The site on poly(A) polymerase from Eubacteriales poses a mixed chemical problem: a binder must cover leucines, alanines and a tyrosine on a helical surface while accommodating the hydroxyls and backbone groups beside them. The structures and effects described here are computational, so a prediction, not an assay, decides each outcome.

Target: MTLTSHTDFAAFLEAVQQCRGEVLFCTREGDKLNLKSTLSKYLFAALAGNEELLRKGKIVCQFPQDEEKLTHILSASM

Starting antibody Fv: VH: QITLKESGPTLVKPTQTLTLTCSFSGFSLTTPGLAVGWIRQPPGKALEWLALIDADDEKTHTTSLKTRLTISKDTSKNQVVLTMTNMDPVDTATYYCARYDIDLEPLYGYFSIWGQGTTVTVSS VL: ELVLTQPPSVSAAPGQKVTISCSGSSSNIGSTPVSWYQQLPGTAPKLLIYDNSKRASGIPDRFSGSKSGTSATLGITGLQTGDEADYYCGTLDVSTFTPVFGGGTELTVL

This is the structural model for those sequences.
């Protein structure tokens, strides 16, 4: 799933903490940010103002149930 | 009192693997928002960040050296270890470890406390 | 090349003021807070400024920091011979997800 500048990043990151498994922000360059870690939250939150960089990555969930939960959050931000 | 100290060999030969240990006290790498990083400085040259590991075991590495670097921690010993493979004379530098502090509200990060550094020479 | 650009050297007389610039891009200084580090001759770097303008503990108020757009500035007033050092800016680059430093500025007090 892909993020936009319309995403409520605070609500999204809070929903990520409630996920059962890992939630990664993955780029084509091979970066993988575990969005439950403080370091990765910092890196990811700094992306919030940069739509070009947001589009270069996607959210990857370990479990499908978590992906469904987060897809709802991302859709509501439109 | 927060301190960090680098240890390891001061002389390595080209192609060898360098292993450096950062031993710290006065904080634990189990506290959210704390991380430890490695920075190097060739003689007379600028600082170059190498790698970072946080309390949640998340790691980042400088892109140009990513395939040569491994960073790990032993929280029970208050240690962080950097391994750098295939050493070359251009890797001669002073190597520092430093604590990196992360705050999410407001959002910022910085190298708050530095070790004294250890000089590593790569020569045949 | 360096992600963050600083002048290689600056100089001023004792008691004077100097500024040190740090130029970056929208993926670093434009997106994340800047920190400044002082490295006295033969010593490890020390934090001076974090969060663009906040002084670290024990740093006198003659050191100041600011940021505008994709550039940051360290200001030092009332220069002393003990201020002779190398000064580095640092921030996070969100395009690479890495901390980055500027090339450093050698301050000479004449």

HC and LC mark the binder's heavy and light chains, each numbered sequentially; residues with no chain label belong to the target. Initially, HC CDR2 meets Ser37 to Ser40, HC CDR3 surrounds Tyr42, and LC CDR3 covers Leu43 and Leu47. Each round is compared with its parent, the best design so far.

Round 1 changes HC Leu52 to Phe and LC Thr96 to Arg, and is predicted to be tolerated. The ring rests on Leu39 as the leucine does, and neither residue at LC 96 holds a lasting contact. The parent is unchanged.

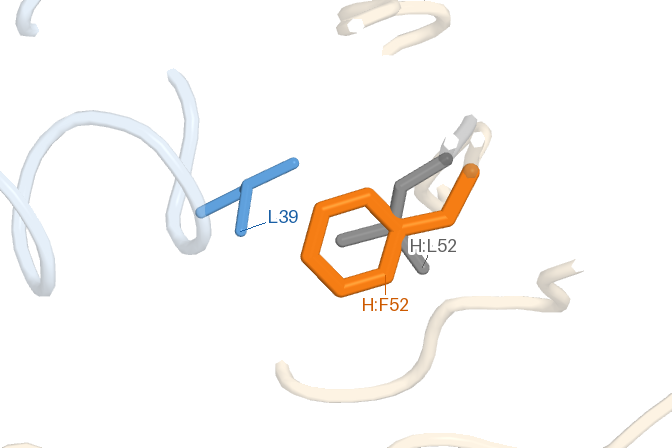
HC Leu52 to Phe beside Leu39, with the old side chain gray, the new one orange and target residues blue. These views use one predicted model apiece and draw its polar contacts as dashes; the description keeps to bonds found in a majority of the models.

Round 2 changes HC Glu58 to Met and HC Gly109 to Ala, and the modelled interface improves. Methionine gives up hydrogen bonds to Ser40 and the Asn34 backbone but reaches Leu33. Alanine packs against Tyr42 in place of glycine's backbone hydrogen bond, while HC Tyr100 loses contact with that residue. Added nonpolar contact may explain the gain. Both changes are carried forward.

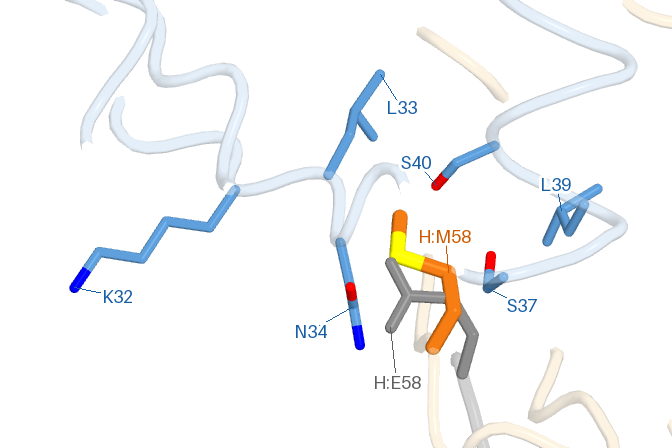
HC Glu58 to Met among Leu33, Asn34, Ser37, Leu39 and Ser40.

In round 3, HC Met58 to Glu with LC Pro33 to Ser comes out about level, and the parent stays. Glutamate recovers its hydrogen bonds, and the LC Ser33 backbone bonds to Tyr42. Either HC 58 accepts both chemistries, or the serine offsets a loss.

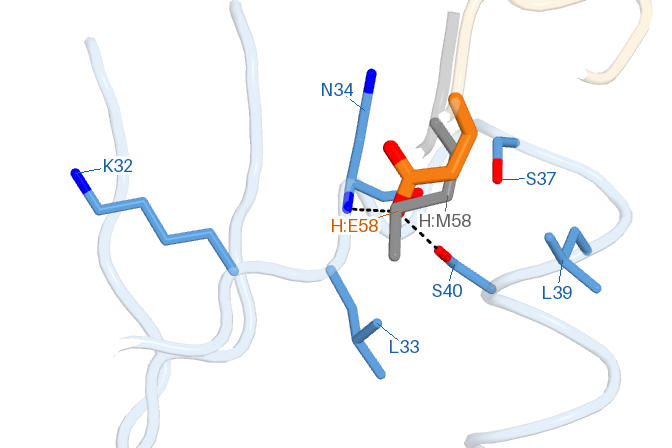
HC Met58 to Glu near Leu33, Asn34, Ser37 and Ser40.

Round 4, HC Gly33 to Asn with HC Ile102 to Asn, is predicted to be severely damaging. HC 33 loses a backbone hydrogen bond to Thr38, and HC 102 keeps Leu39 but releases Thr38 and Tyr42. HC Asp54, HC Leu104 and HC Leu107 also lose contacts. An amide probably substitutes poorly for the nonpolar isoleucine, though either change could contribute.

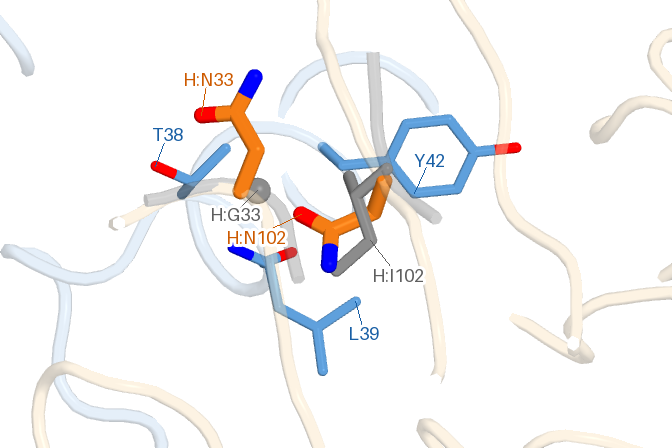
HC Ile102 to Asn and HC Gly33 to Asn, with Thr38, Leu39 and Tyr42.

Round 5 combines HC Met58 to Trp, HC Asp103 to Glu, LC Ser31 to Leu and LC Pro33 to Met; the predicted effect is strongly negative. Tryptophan adds Leu43 and hydrogen bonds to Ser40 and the Lys32 backbone, and LC Leu31 reaches Gly49 and Asn50. The other two positions remain peripheral. HC Leu52 loses Leu39, perhaps through crowding, but the contacts do not readily explain so large a decline.

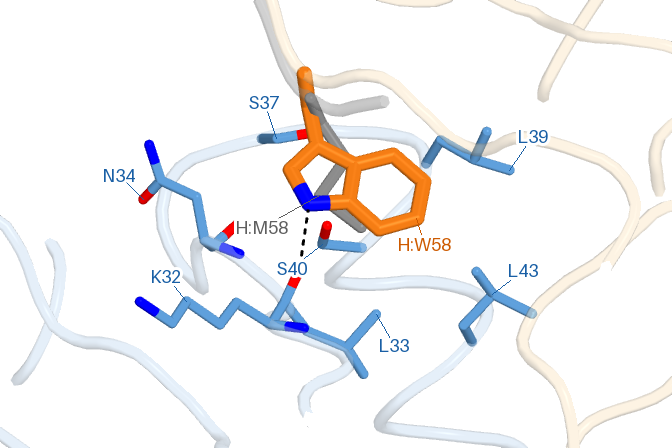
HC Met58 to Trp among Lys32, Leu33, Leu39, Ser40 and Leu43.

Round 6 changes HC Tyr108 to Phe and LC Ser95 to Glu, with a roughly neutral predicted effect. Either ring only grazes Tyr42. Glutamate keeps Leu53 and adds a salt bridge to Lys56, while HC Leu52 and HC Asp54 lose packing against Leu39. Exposed salt bridges often yield little, because water competes for both charges. Neither change is kept.

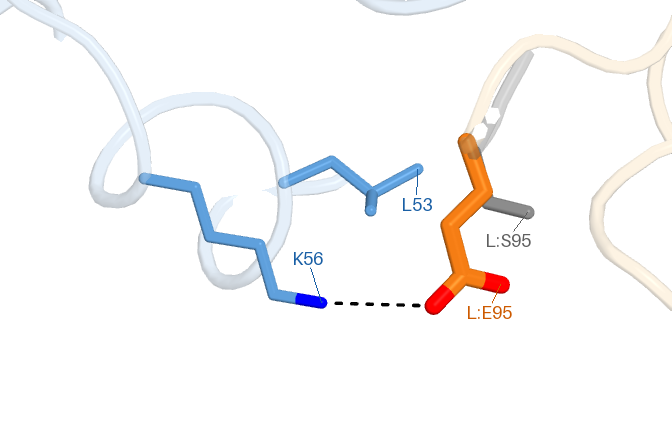
LC Ser95 to Glu beside Leu53 and Lys56.

Round 7 brings HC Leu52 to Met, HC Tyr108 to Ile, LC Thr32 to Asn and LC Phe97 to Leu, and comes out ahead in the prediction. HC Met52 stays on Leu39, HC 108 remains marginal, and LC 32 leaves Tyr42 to brush Ala46. LC Leu97 loses Thr27 but retains Asp31, Leu33, Leu43 and Leu47. Leucine may fit this largely aliphatic patch better, although no change is isolated. All four enter the parent.

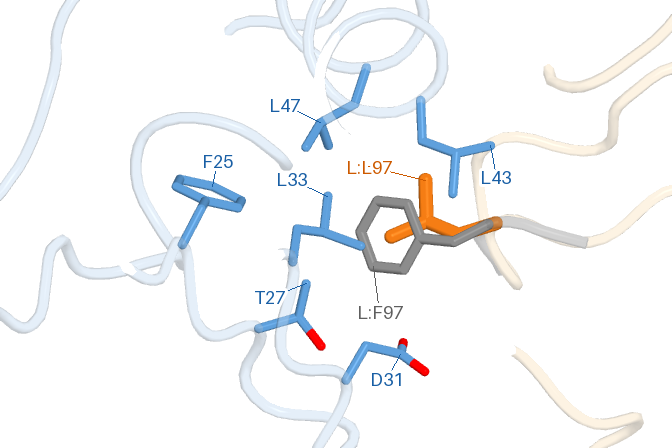
LC Phe97 to Leu among Thr27, Asp31, Leu33, Leu43 and Leu47.

With HC Ile102 to Met and LC Val94 to Trp in round 8, the modelled interface deteriorates sharply. The antibody can no longer be placed reliably, so its new contacts are unknown. In the parent, isoleucine spans Thr38, Leu39 and Tyr42, and valine meets Ala46, Leu47 and Leu53. One or both sites may need a compact, branched side chain.

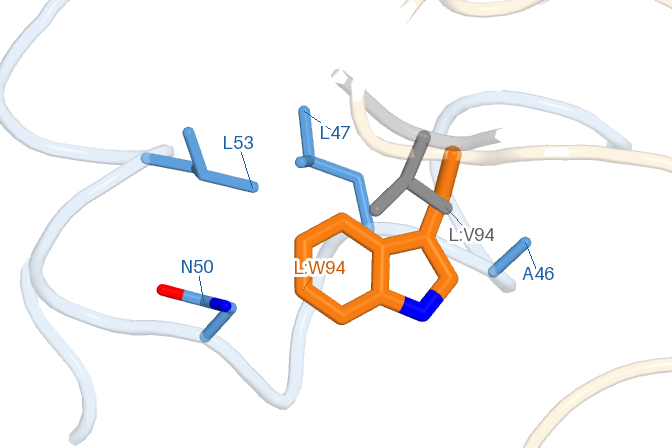
LC Val94 to Trp near Ala46, Leu47, Asn50 and Leu53.

Round 9 changes HC Gly33 to Thr, HC Ile102 to Tyr, HC Leu107 to Glu and HC Ile108 to Tyr, and falls far behind in the prediction. No dependable complex emerges. Plausible causes are the bulk at HC 102 and a charge where HC Leu107 covers Tyr42 and Ala45.

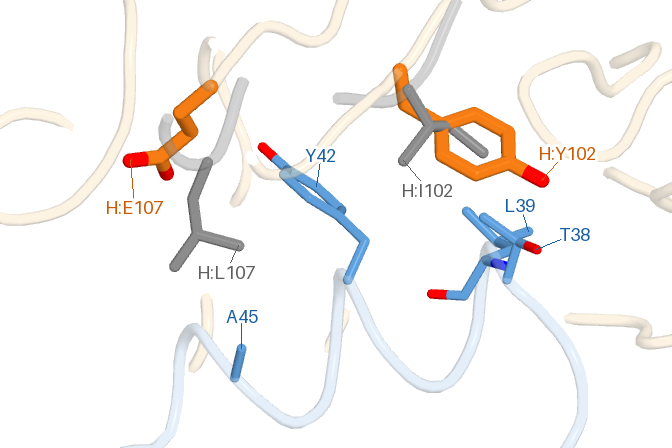
HC Ile102 to Tyr and HC Leu107 to Glu, with Thr38, Leu39, Tyr42 and Ala45.

In round 10, HC Asp54 to Lys, HC Ala109 to Met, LC Asn32 to Phe and LC Leu92 to Gly are together predicted to be highly damaging. The resulting binding geometry is uncertain. Lysine replaces a carboxylate at a position bonded to Ser37 and the Leu39 backbone, glycine removes a side chain lying on Tyr42 and Leu43, and methionine may crowd Tyr42. Any of these could be responsible.

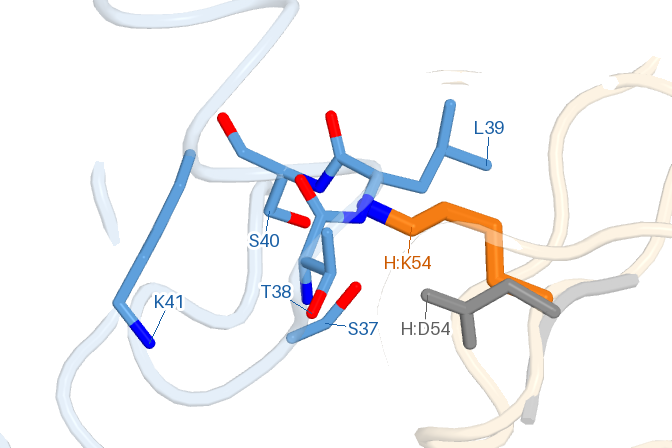
HC Asp54 to Lys, superimposed on the parent's pose, with Ser37 through Lys41.

Round 11 pairs HC Leu104 to Glu with LC Leu97 to Tyr, and the predicted effect is strongly negative. Glutamate hydrogen bonds to Thr38 but abandons Lys41 and Tyr42, while the new tyrosine lacks leucine's contact with Leu47. The polar bond apparently cannot repay the lost packing.

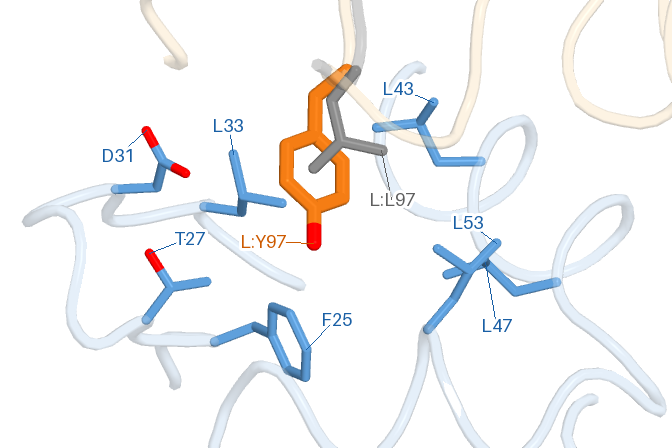
LC Leu97 to Tyr among Asp31, Leu33, Leu43 and Leu47.

Round 12, HC Ala109 to Phe with LC Thr96 to Asn, comes out far behind in the prediction, with no trustworthy placement of the antibody. LC Thr96 only skims Asp31 in the parent, so suspicion falls on the large ring at HC 109, where alanine already touches Tyr42.

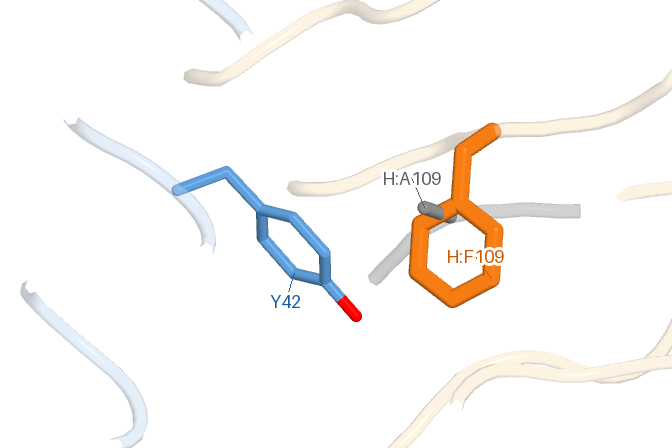
HC Ala109 to Phe beside Tyr42.

Round 13 changes HC Ile108 to Thr and LC Leu97 to Phe, and the modelled interface deteriorates. Both positions keep their partners, and hydrogen bonds even appear from the HC Gly33 backbone to Thr38 and from LC Asn32 to Tyr42. The contacts leave the decline unexplained.

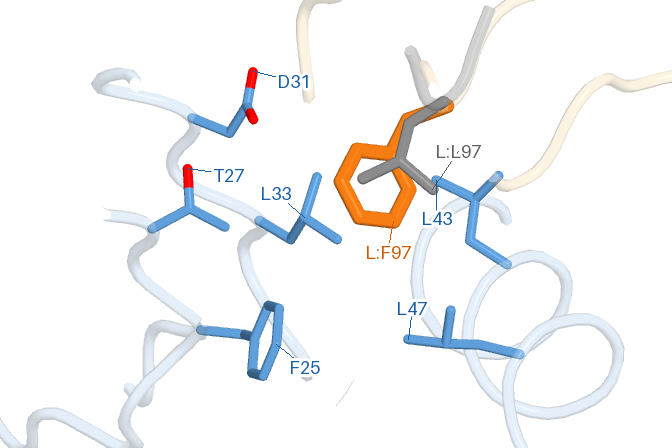
LC Leu97 to Phe near Asp31, Leu33, Leu43 and Leu47.

Round 14 combines HC Gly33 to Asn, HC Thr60 to Leu, HC Ile108 to Val and LC Leu97 to Phe, and is predicted to be damaging. HC Leu60 settles against Leu39 and Leu43, while HC 33 and HC 108 stay marginal. LC Phe97 trades Leu43 for Phe25, and LC Val94 loses Leu47. This round and the previous one both replace LC Leu97 and HC Ile108, suggesting that at least one of them matters.

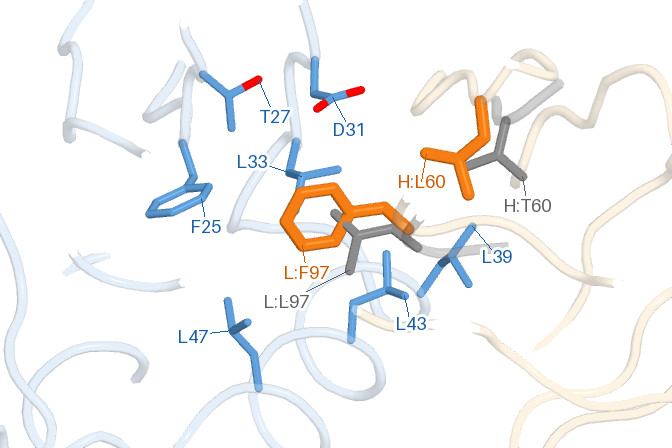
LC Leu97 to Phe and HC Thr60 to Leu, with Phe25, Leu39, Leu43 and Leu47.

Round 15 changes LC Asn32 to Thr and LC Thr98 to Asp, and is predicted to be advantageous. The restored threonine lightly touches Tyr42 as well as Ala46, and LC 98 has no persistent contact before or after. HC Tyr100 now packs against Leu39, so the benefit may be indirect. Both changes are kept.

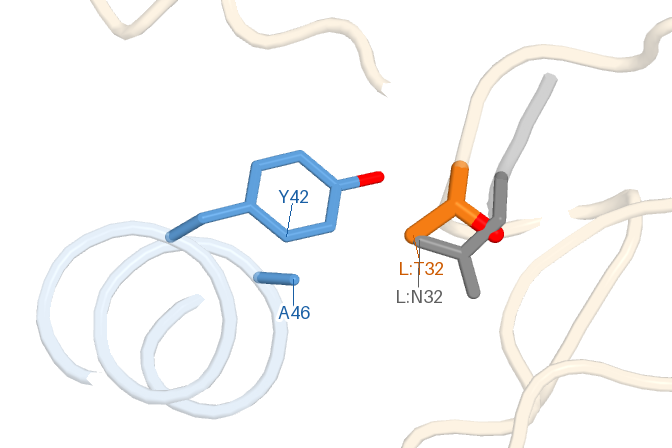
LC Asn32 to Thr near Tyr42 and Ala46.

The round 15 design is the best overall, far ahead of the start in the prediction and with a confidently modelled interface. It differs from the start by HC Met52, HC Met58, HC Ile108, HC Ala109, LC Leu97 and LC Asp98.

Final design: VH: QITLKESGPTLVKPTQTLTLTCSFSGFSLTTPGLAVGWIRQPPGKALEWLAMIDADDMKTHTTSLKTRLTISKDTSKNQVVLTMTNMDPVDTATYYCARYDIDLEPLIAYFSIWGQGTTVTVSS VL: ELVLTQPPSVSAAPGQKVTISCSGSSSNIGSTPVSWYQQLPGTAPKLLIYDNSKRASGIPDRFSGSKSGTSATLGITGLQTGDEADYYCGTLDVSTLDPVFGGGTELTVL

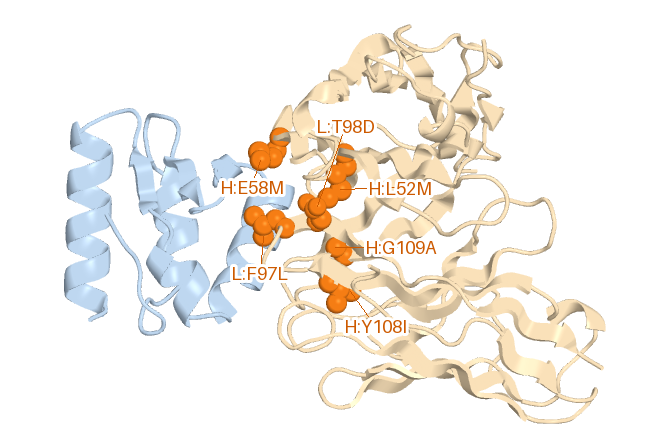
The final complex, with the target pale blue, the binder pale orange and side chains that differ from the start as orange spheres.

The predictions favor a mostly aliphatic cover for this site. HC Ile102, HC Leu104, HC Leu107, the small HC Ala109 and LC Leu92 enclose Tyr42. LC Val94 covers Ala46 and Leu47, and LC Leu97 sits among Leu33, Leu43 and Leu47. HC Met52 and HC Tyr100 meet Leu39, while HC Met58 reaches Leu33, although glutamate may also serve at that position. At the polar edge, HC Asp54 and HC Asp56 supply hydrogen bonds to Ser37 and the backbone of Thr38 and Leu39.

Because the changes come in groups, the cautions are inferences. The predictions disfavor replacing HC Ile102, placing charge at HC 104 or HC 107, reversing the charge at HC 54, and stripping the side chain from LC 92. They also count against large residues at HC 109, tryptophan at HC 58 or LC 94, and aromatic rings at LC 97. Nonpolar side chains of fitting size appear to matter more here than extra bulk or additional hydrogen bonds.